# A helical minibinder against a folate pathway enzyme

A tyrosine on a proline-containing loop marks this site on 2-amino-4-hydroxy-6-hydroxymethyldihydropteridine pyrophosphokinase from Verrucomicrobiae. Hydrophobic and acidic side chains surround it. The structures and binding effects here are a model's plausible guesses, not measurements.

Target sequence: MPKIGLSLGSNLGDRLANLSIAVRRLEPVRSSEHFLVSSVYETDPVGCPPGSPSFYNATIEIETELTPLALLEETQRLEIQMGREEDHEKNAPRPIDIDLLYYGDLVVESPDLALPHPRMYQREFVLRPLREIRPDLVSEELLSSVSNQEEKVAPIEGRINVPDPV

Starting binder: DRFRQLLYLPVSVFRAARDGEKNAEPRFELLFRLLKRAPDPREIIRRFEEKFSRVELSPEERRIFEEIVRRLLRRLREEER

Modelled complex:
């Protein structure tokens, strides 16, 4: 069963609670006890309007029986359910972002879906949490190639509340 | 170990090249540095080719993909001299 990587982000409201709720609502998607979850990182809101709140970001790894497209549809449904407005401004604050990073070693290149995620390997706020749970996927050299000393990506004390396996 | 990132990095290089991104060449160089240290660099390239054989590429995209593979193989030969 392929390993699926997901990136979670929140810059609105109780950011840690939003990440925890997203993980809980992803529970029905999981088809096994396989579950990795990173620390939560506070990250600068790069490319956002001035005064935008910082993000909390984390990565998880799960297994699912959903196809790649069905999984994408479910993550989009959860984003809407948690308050993502249909008429969102680009980079506006929102309660949750759920991005598909990878689906095993599958390569998909279509208008509806691209896997691995097109910007996964450009984003320190993805790579630093991902390295924590999958250091084999993110070398220090790769991480250094995207790090910007002027942009914060640092762990916080709080953690995502992880539900027991079912 | 650190070579599992070679599952995704070649795809990242392809997309950067296709889209004309400024980081395309630095990313190719990073790919090559990691690739040449892998136990079987040519097998990694073969798997990259195999995965892309299932992707529908435009003629321009195919040319870009084939050039990346050609450059990787050329650079490997230069390292083995």
């Amino acid at each position: 069963m392929p390993k699926i990587g997901l990136s979670l982000g929140s810059n609105l409201g109780d950011r840690l609670a939003n990440l925890s709720i997203a993980v809980r609502r992803l529970e029905p998607v999981r088809s096994s006890e396989h579950f990795l979850v990173s620390s939560v990182y506070e990250t600068d809101p790069v490319g956002c309007p001035p005064g935008s709140p910082s993000f909390y970001n984390a990565t998880i790894e799960i297994e699912t029986e959903l196809t790649p497209l069905a999984l994408l549809e479910e993550t989009q449904r959860l984003e809407i359910q948690m308050g993502r407005e249909e008429d969102h401004e680009k980079n506006a604050p929102r309660p949750i972002d759920i991005d598909l990073l990878y689906y095993g070693d599958l390569v998909v290149e279509s208008p509806d879906l691209a896997l691995p995620h097109p910007r996964m390997y450009q984003r320190e706020f993805v790579l630093r949490p991902l390295r924590e749970i999958r250091p084999d996927l993110v070398s220090e050299e790769l991480l250094s190639s995207v790090s910007n000393q002027e942009e914060k990506v640092a762990p916080i004390e709080g953690r995502i509340n992880v539900p027991d396996p079912v | 170990d650190r070579f599992r990132q070679l599952l995704y990095l070649p795809v990242s290089v392809f997309r950067a090249a296709r889209d004309g991104e400024k980081n395309a060449e630095p990313r190719f160089e990073l790919l090559f540095r990691l690739l040449k240290r892998a136990p079987d660099p040519r097998e990694i390239i073969r798997r990259f080719e195999e995965k892309f054989s299932r992707v529908e590429l435009s003629p321009e995209e195919r040319r870009i993909f084939e050039e990346i593979v050609r450059r990787l193989l050329r650079r490997l030969r230069e390292e083995e001299r």

The binder has 81 residues, and every residue numbered above 100 belongs to the target. Each variant is made from and compared with the template, the best design so far. Edits carry forward only when a variant becomes the template.

## The acidic rim

Binder F3 grazes target D136, E21 hydrogen-bonds to Q122, and loop residue V55 rests against V107 and E109. Does F3Y+E21K+V55I reduce affinity? Yes, predicted affinity falls sharply. K21 loses Q122, I55 keeps only V107, and R4 loses its backbone bond to D136. These losses may add up.

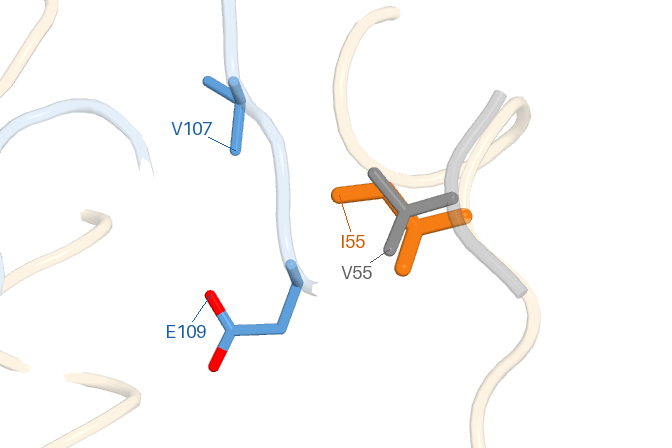
V55I beside target V107 and E109, with the old side chain gray, the new one orange and target residues blue. Dashes in these pictures mark polar contacts in a single prediction; the text goes by what most predictions agree on, which may be fewer bonds.

Binder R2 brushes D136, R4 bonds to its backbone near the like-charged R134, and R37 on helix 2 pairs with E141. Does R2Q+R4V+R37K compromise recognition? Yes, modelled recognition suffers. K37 keeps the salt bridge, but V4 lacks the backbone bond and Y8 leaves M120, suggesting that helix 1 shifts.

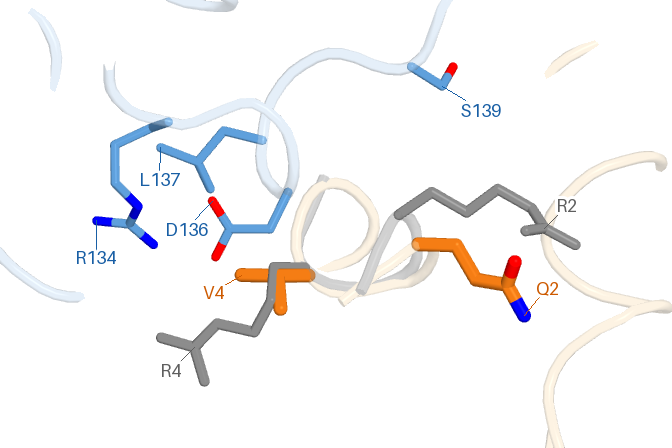
R4V and R2Q with target R134, D136, L137 and S139.

Binder Q5 hydrogen-bonds to D136 and S139, L30 lies against E141 and L142, and R33 pairs with E141. What is the expected effect of Q5E+L30A+R33N? It is expected to diminish binding greatly. E5 keeps its hydrogen bonds, whereas A30 and N33 lose contact, so the shorter helix 2 side chains may be responsible.

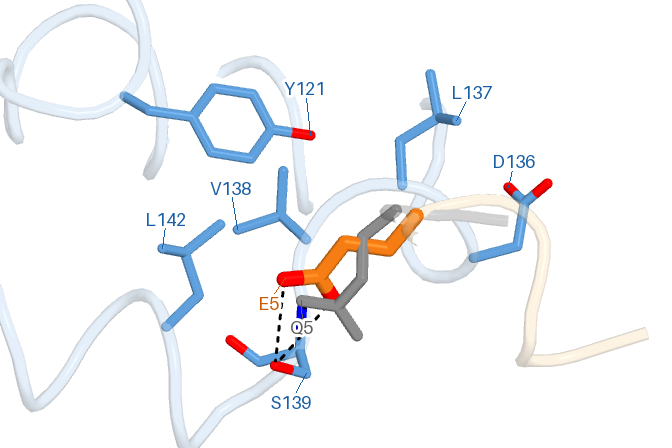
Q5E with target D136, L137, S139 and L142.

## The central loop and its flanks

On helix 1, S12 touches Y121, while R15 pairs with E109 and bonds to the L115 and P116 backbone. Nearby, E21 bonds to Q122. Does S12Q+R15I+E21S make a weaker binder? Yes, it is predicted to be far weaker. No reliable placement emerges, though isoleucine's inability to make arginine's polar bonds is a plausible cause.

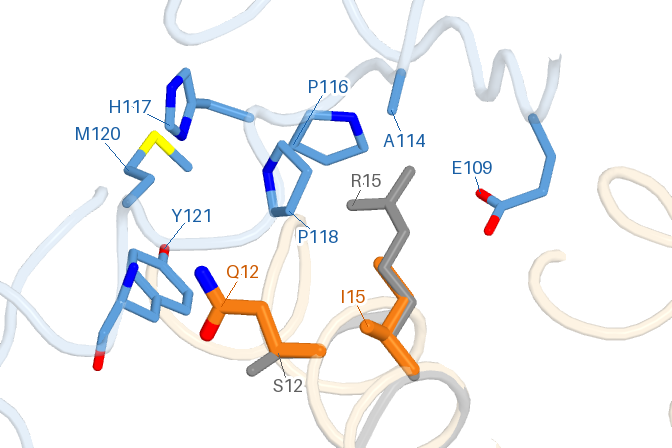
R15I and S12Q laid onto the template's pose, near target E109, P116 and Y121.

Binder R4 contacts D136, while R18 and R33 form salt bridges with E109 and E141, respectively. Does R4I+R18H+R33F reduce affinity? Yes, computed affinity drops steeply. The complex becomes uncertain, perhaps because removing these arginines weakens attraction to an acidic surface.

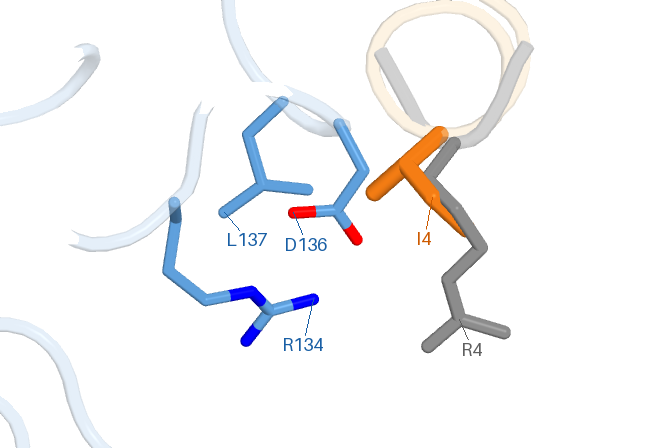
R4I laid onto the template's pose, near target R134, D136 and L137.

Binder R27 skims Y121 and Q122, L34 skims S139 and E141, and K51 on helix 3 touches V107 and pairs with D105. Does R27K+L34I+K51E compromise recognition? Yes, severely in the prediction. The binder finds no dependable position. Repulsion between E51 and D105 is a possible cause, but it is not isolated.

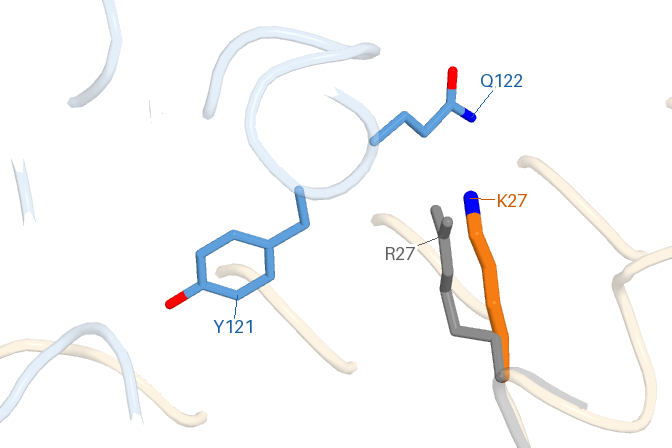
R27K laid onto the template's pose, near target Y121 and Q122.

## The start of helix 1

Binder R2 and R4 lie by D136. Y8 nestles among Y102, P116, M120, Y121 and L137 and bonds to the G104 backbone. What should R2S+R4Q+Y8F do to binding? It is expected to enhance it, and this variant becomes the template. F8 keeps the packing without the hydrogen bond, Q4 holds D136 without a positive charge beside R134, and R27 gains a bond to the Y121 backbone. The hydroxyl seems dispensable, but no single edit can take the credit.

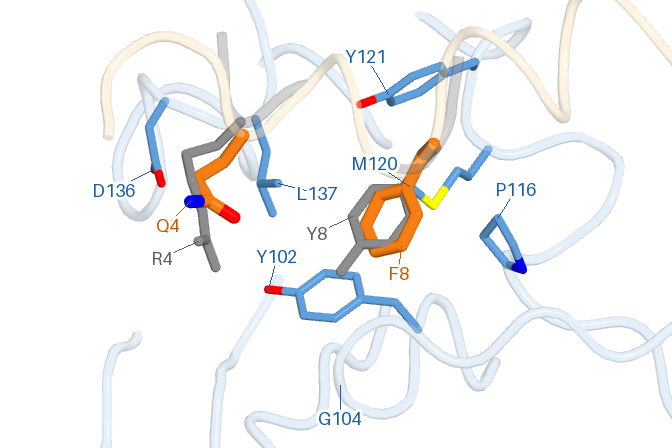
Y8F and R4Q with target Y102, G104, P116, Y121 and D136.

Binder Q5 bonds to D136 and S139, while D1 and helix 3's R42 make no lasting contact. Does D1S+Q5E+R42F make a weaker binder? No, predicted binding is about the same, and the template stays. E5 keeps its S139 bonds but loses the one to D136, while S1 and F42 stay off the target.

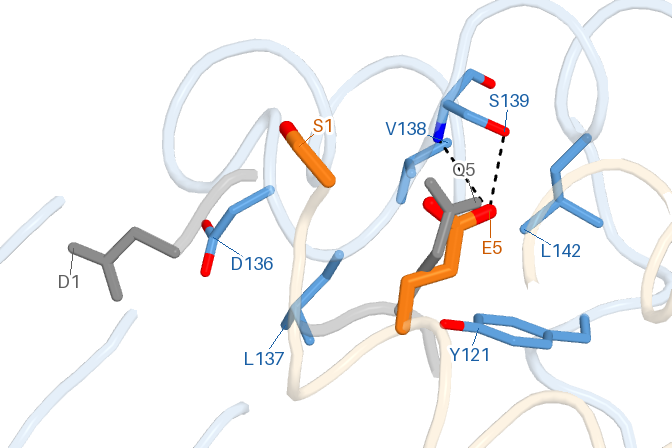
Q5E and D1S with target D136, L137 and S139.

With Q5 still bonding to D136 and S139, and loop residues D1 and A38 off the target, does D1S+Q5E+A38G reduce affinity? No, predicted affinity rises, and this becomes the template. S1 now bonds to D136, and Q4 bonds to R134 and meets L137. The difference from the previous variant lies in adding G38 or keeping R42. Glycine may let the loop settle differently.

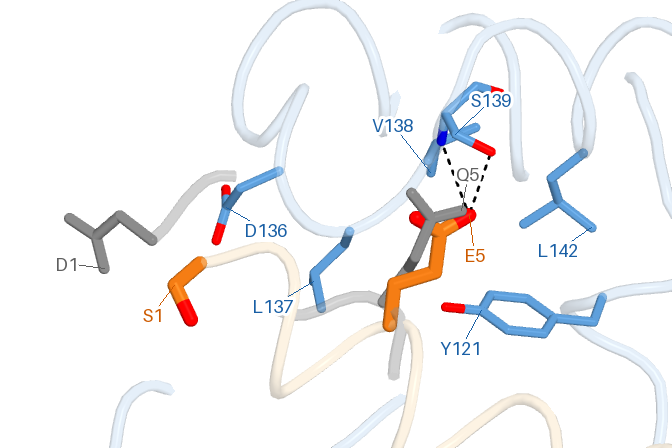
Q5E and D1S near target Y121, D136, V138 and S139.

## The periphery and the strand face

Binder P39, in a loop, and E61 and F65, on helix 4, have no stable target partners. Does P39R+E61M+F65R compromise recognition? Yes, modelled recognition is much poorer. The new residues also miss the target, so contacts do not explain this. Losing proline and phenylalanine might disturb the binder's fold.

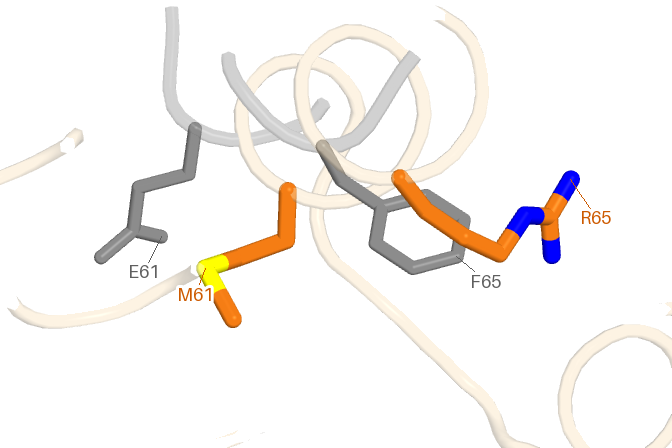
E61M and F65R, with no target residue close enough to draw.

Binder F14 touches E109, E21 bonds to Q122, and L30 meets E141 and L142. What is the expected effect of F14L+E21W+L30M? Binding is expected to diminish greatly. L14 and W21 make no lasting contact, M30 keeps only E141, and V55 leaves E109. Thinner packing on both flanks may be the cause.

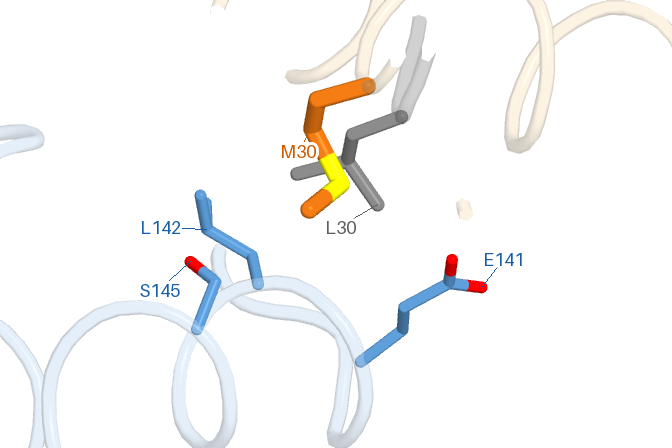
L30M with target E141, L142 and S145.

Binder S2 grazes D136, R15 links E109 to the P116 backbone, and R37 pairs with E141. Does S2H+R15Y+R37N make a weaker binder? Yes, a far weaker one is predicted. H2 reaches S139, and Y15 hydrogen-bonds to E109 and touches A114 and P118. These contacts probably cannot replace the salt bridges lost at positions 15 and 37.

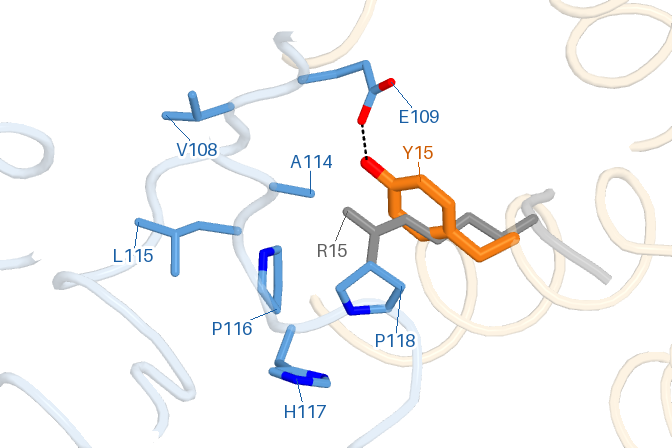
R15Y with target E109, A114, P116 and P118.

In the binder's loops, E21 bonds to Q122, E56 brushes E109, and L57 rests against it. Does E21D+E56V+L57V reduce affinity? No, computed affinity seems steady, and the template stays. V57 preserves the packing, while D21 only grazes Q122, suggesting that this hydrogen bond matters little.

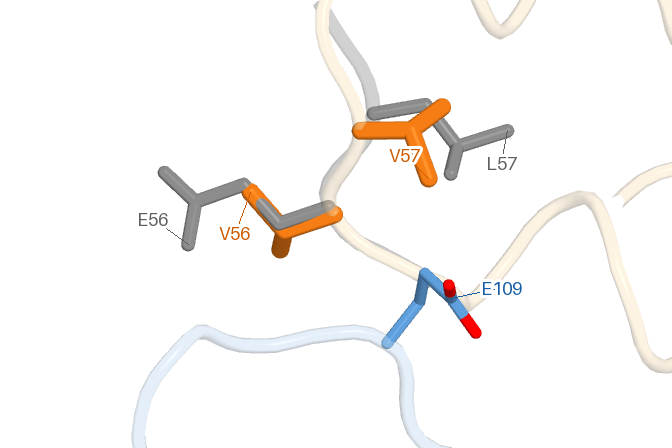
L57V and E56V beside target E109.

## Along helix 1

Binder V11 sits against V107 and P116, S12 meets Y121, and E56 skims E109. Does V11S+S12V+E56H compromise recognition? Yes, predicted recognition deteriorates badly. No trustworthy arrangement emerges. Serine may be too polar for the hydrophobic patch, or branched V12 may crowd Y121.

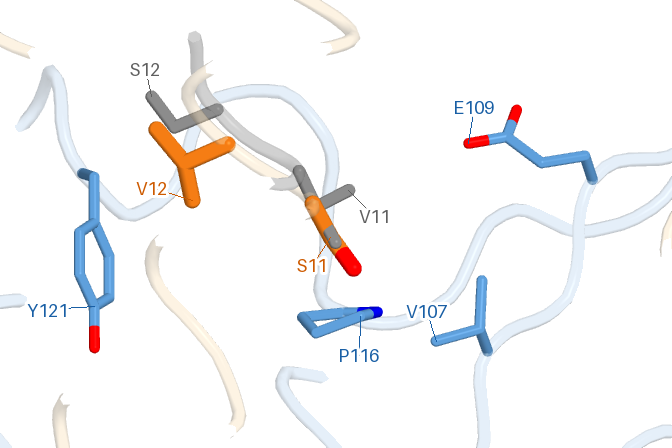
V11S and S12V laid onto the template's pose, near target V107, P116 and Y121.

Binder P10, within helix 1, and E61 lack steady target contacts, while E21 bonds to Q122. What should P10M+E21D+E61M do to binding? It is expected to enhance it, and this becomes the template. None of the new residues holds the target, and F8 and S12 lose some packing, so contacts offer no explanation. Replacing proline might make the helix more regular.

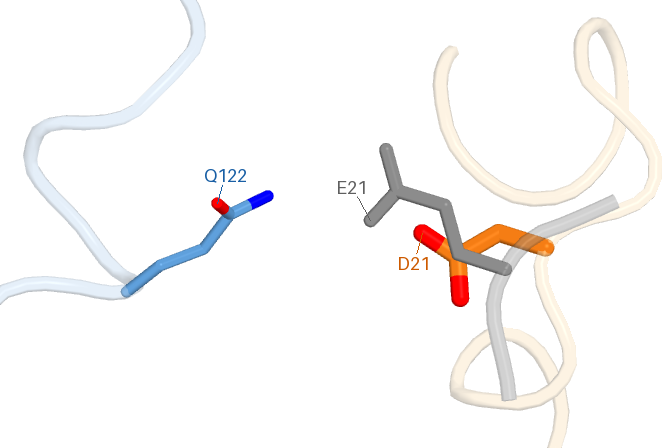
E21D beside target Q122.

Binder F3 brushes D105, V11 meets V107 and P116, and K51 pairs with D105. Does F3Q+V11F+K51E make a weaker binder? Yes, modelled binding is weaker. F11 loses P116, E51 loses the salt bridge, and R15 loses its L115 bond. Both added bulk and reversed charge may contribute.

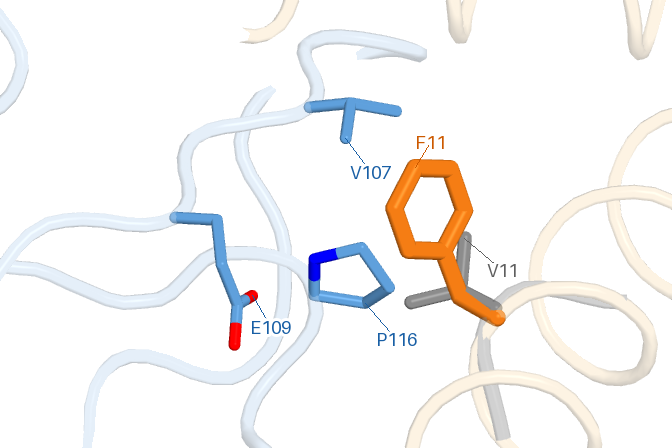
V11F with target V107, E109 and P116.

Binder F3 grazes D105, Q4 bonds to G104 and R134, and A24 on helix 2 has no lasting partner. Does F3Y+Q4R+A24E reduce affinity? No, predicted affinity is about level, and the template stays. R4 trades hydrogen bonds for packing against G104 and D105, and K51 gains contacts, perhaps offsetting repulsion from R134.

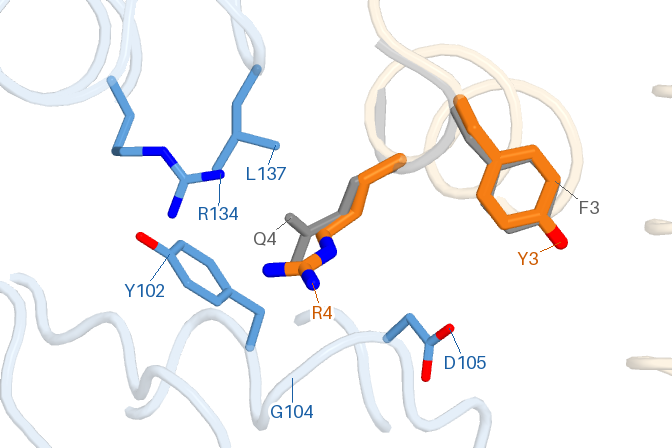
Q4R and F3Y with target G104, D105, R134 and L137.

## The whole interface

The best design carries D1S+R2S+R4Q+Q5E+Y8F+P10M+E21D+A38G+E61M. It is predicted to bind far better than the starting binder, with a confidently modelled interface.

Final sequence: SSFQELLFLMVSVFRAARDGDKNAEPRFELLFRLLKRGPDPREIIRRFEEKFSRVELSPEMRRIFEEIVRRLLRRLREEER

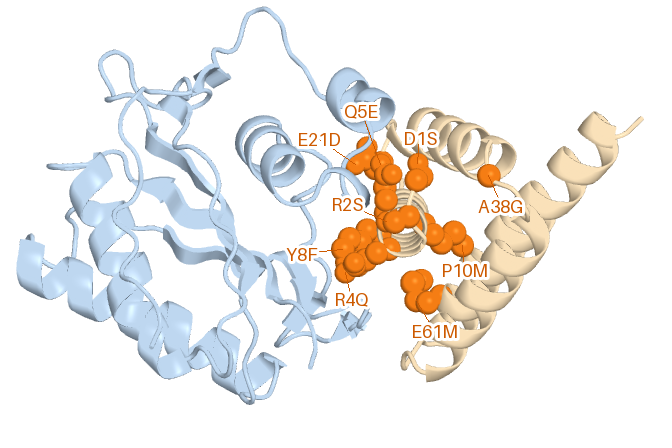
The final complex, with the target pale blue, the binder pale orange and side chains that differ from the start as orange spheres.

The predictions favor a hydrophobic face on helix 1: an aromatic ring at position 8 against Y102, P116 and Y121, leucines at 7 and 9, and a compact valine at 11 against V107 and P116. Polar Q4 and E5 bond to R134 and S139, though both positions allow some variation. Around this center, the favored charges are positive: R15 and R18 for E109, R37 for E141, and K51 for D105. L30 and V55 add packing on the flanks.

Because edits come in groups, the cautions are inferences. The predictions favor keeping those basic residues and R33, a small side chain at 12, and the possibly structural P39 and F65. They disfavor polar or bulky replacements at 11, a shortened side chain at 30, and an acid facing D105.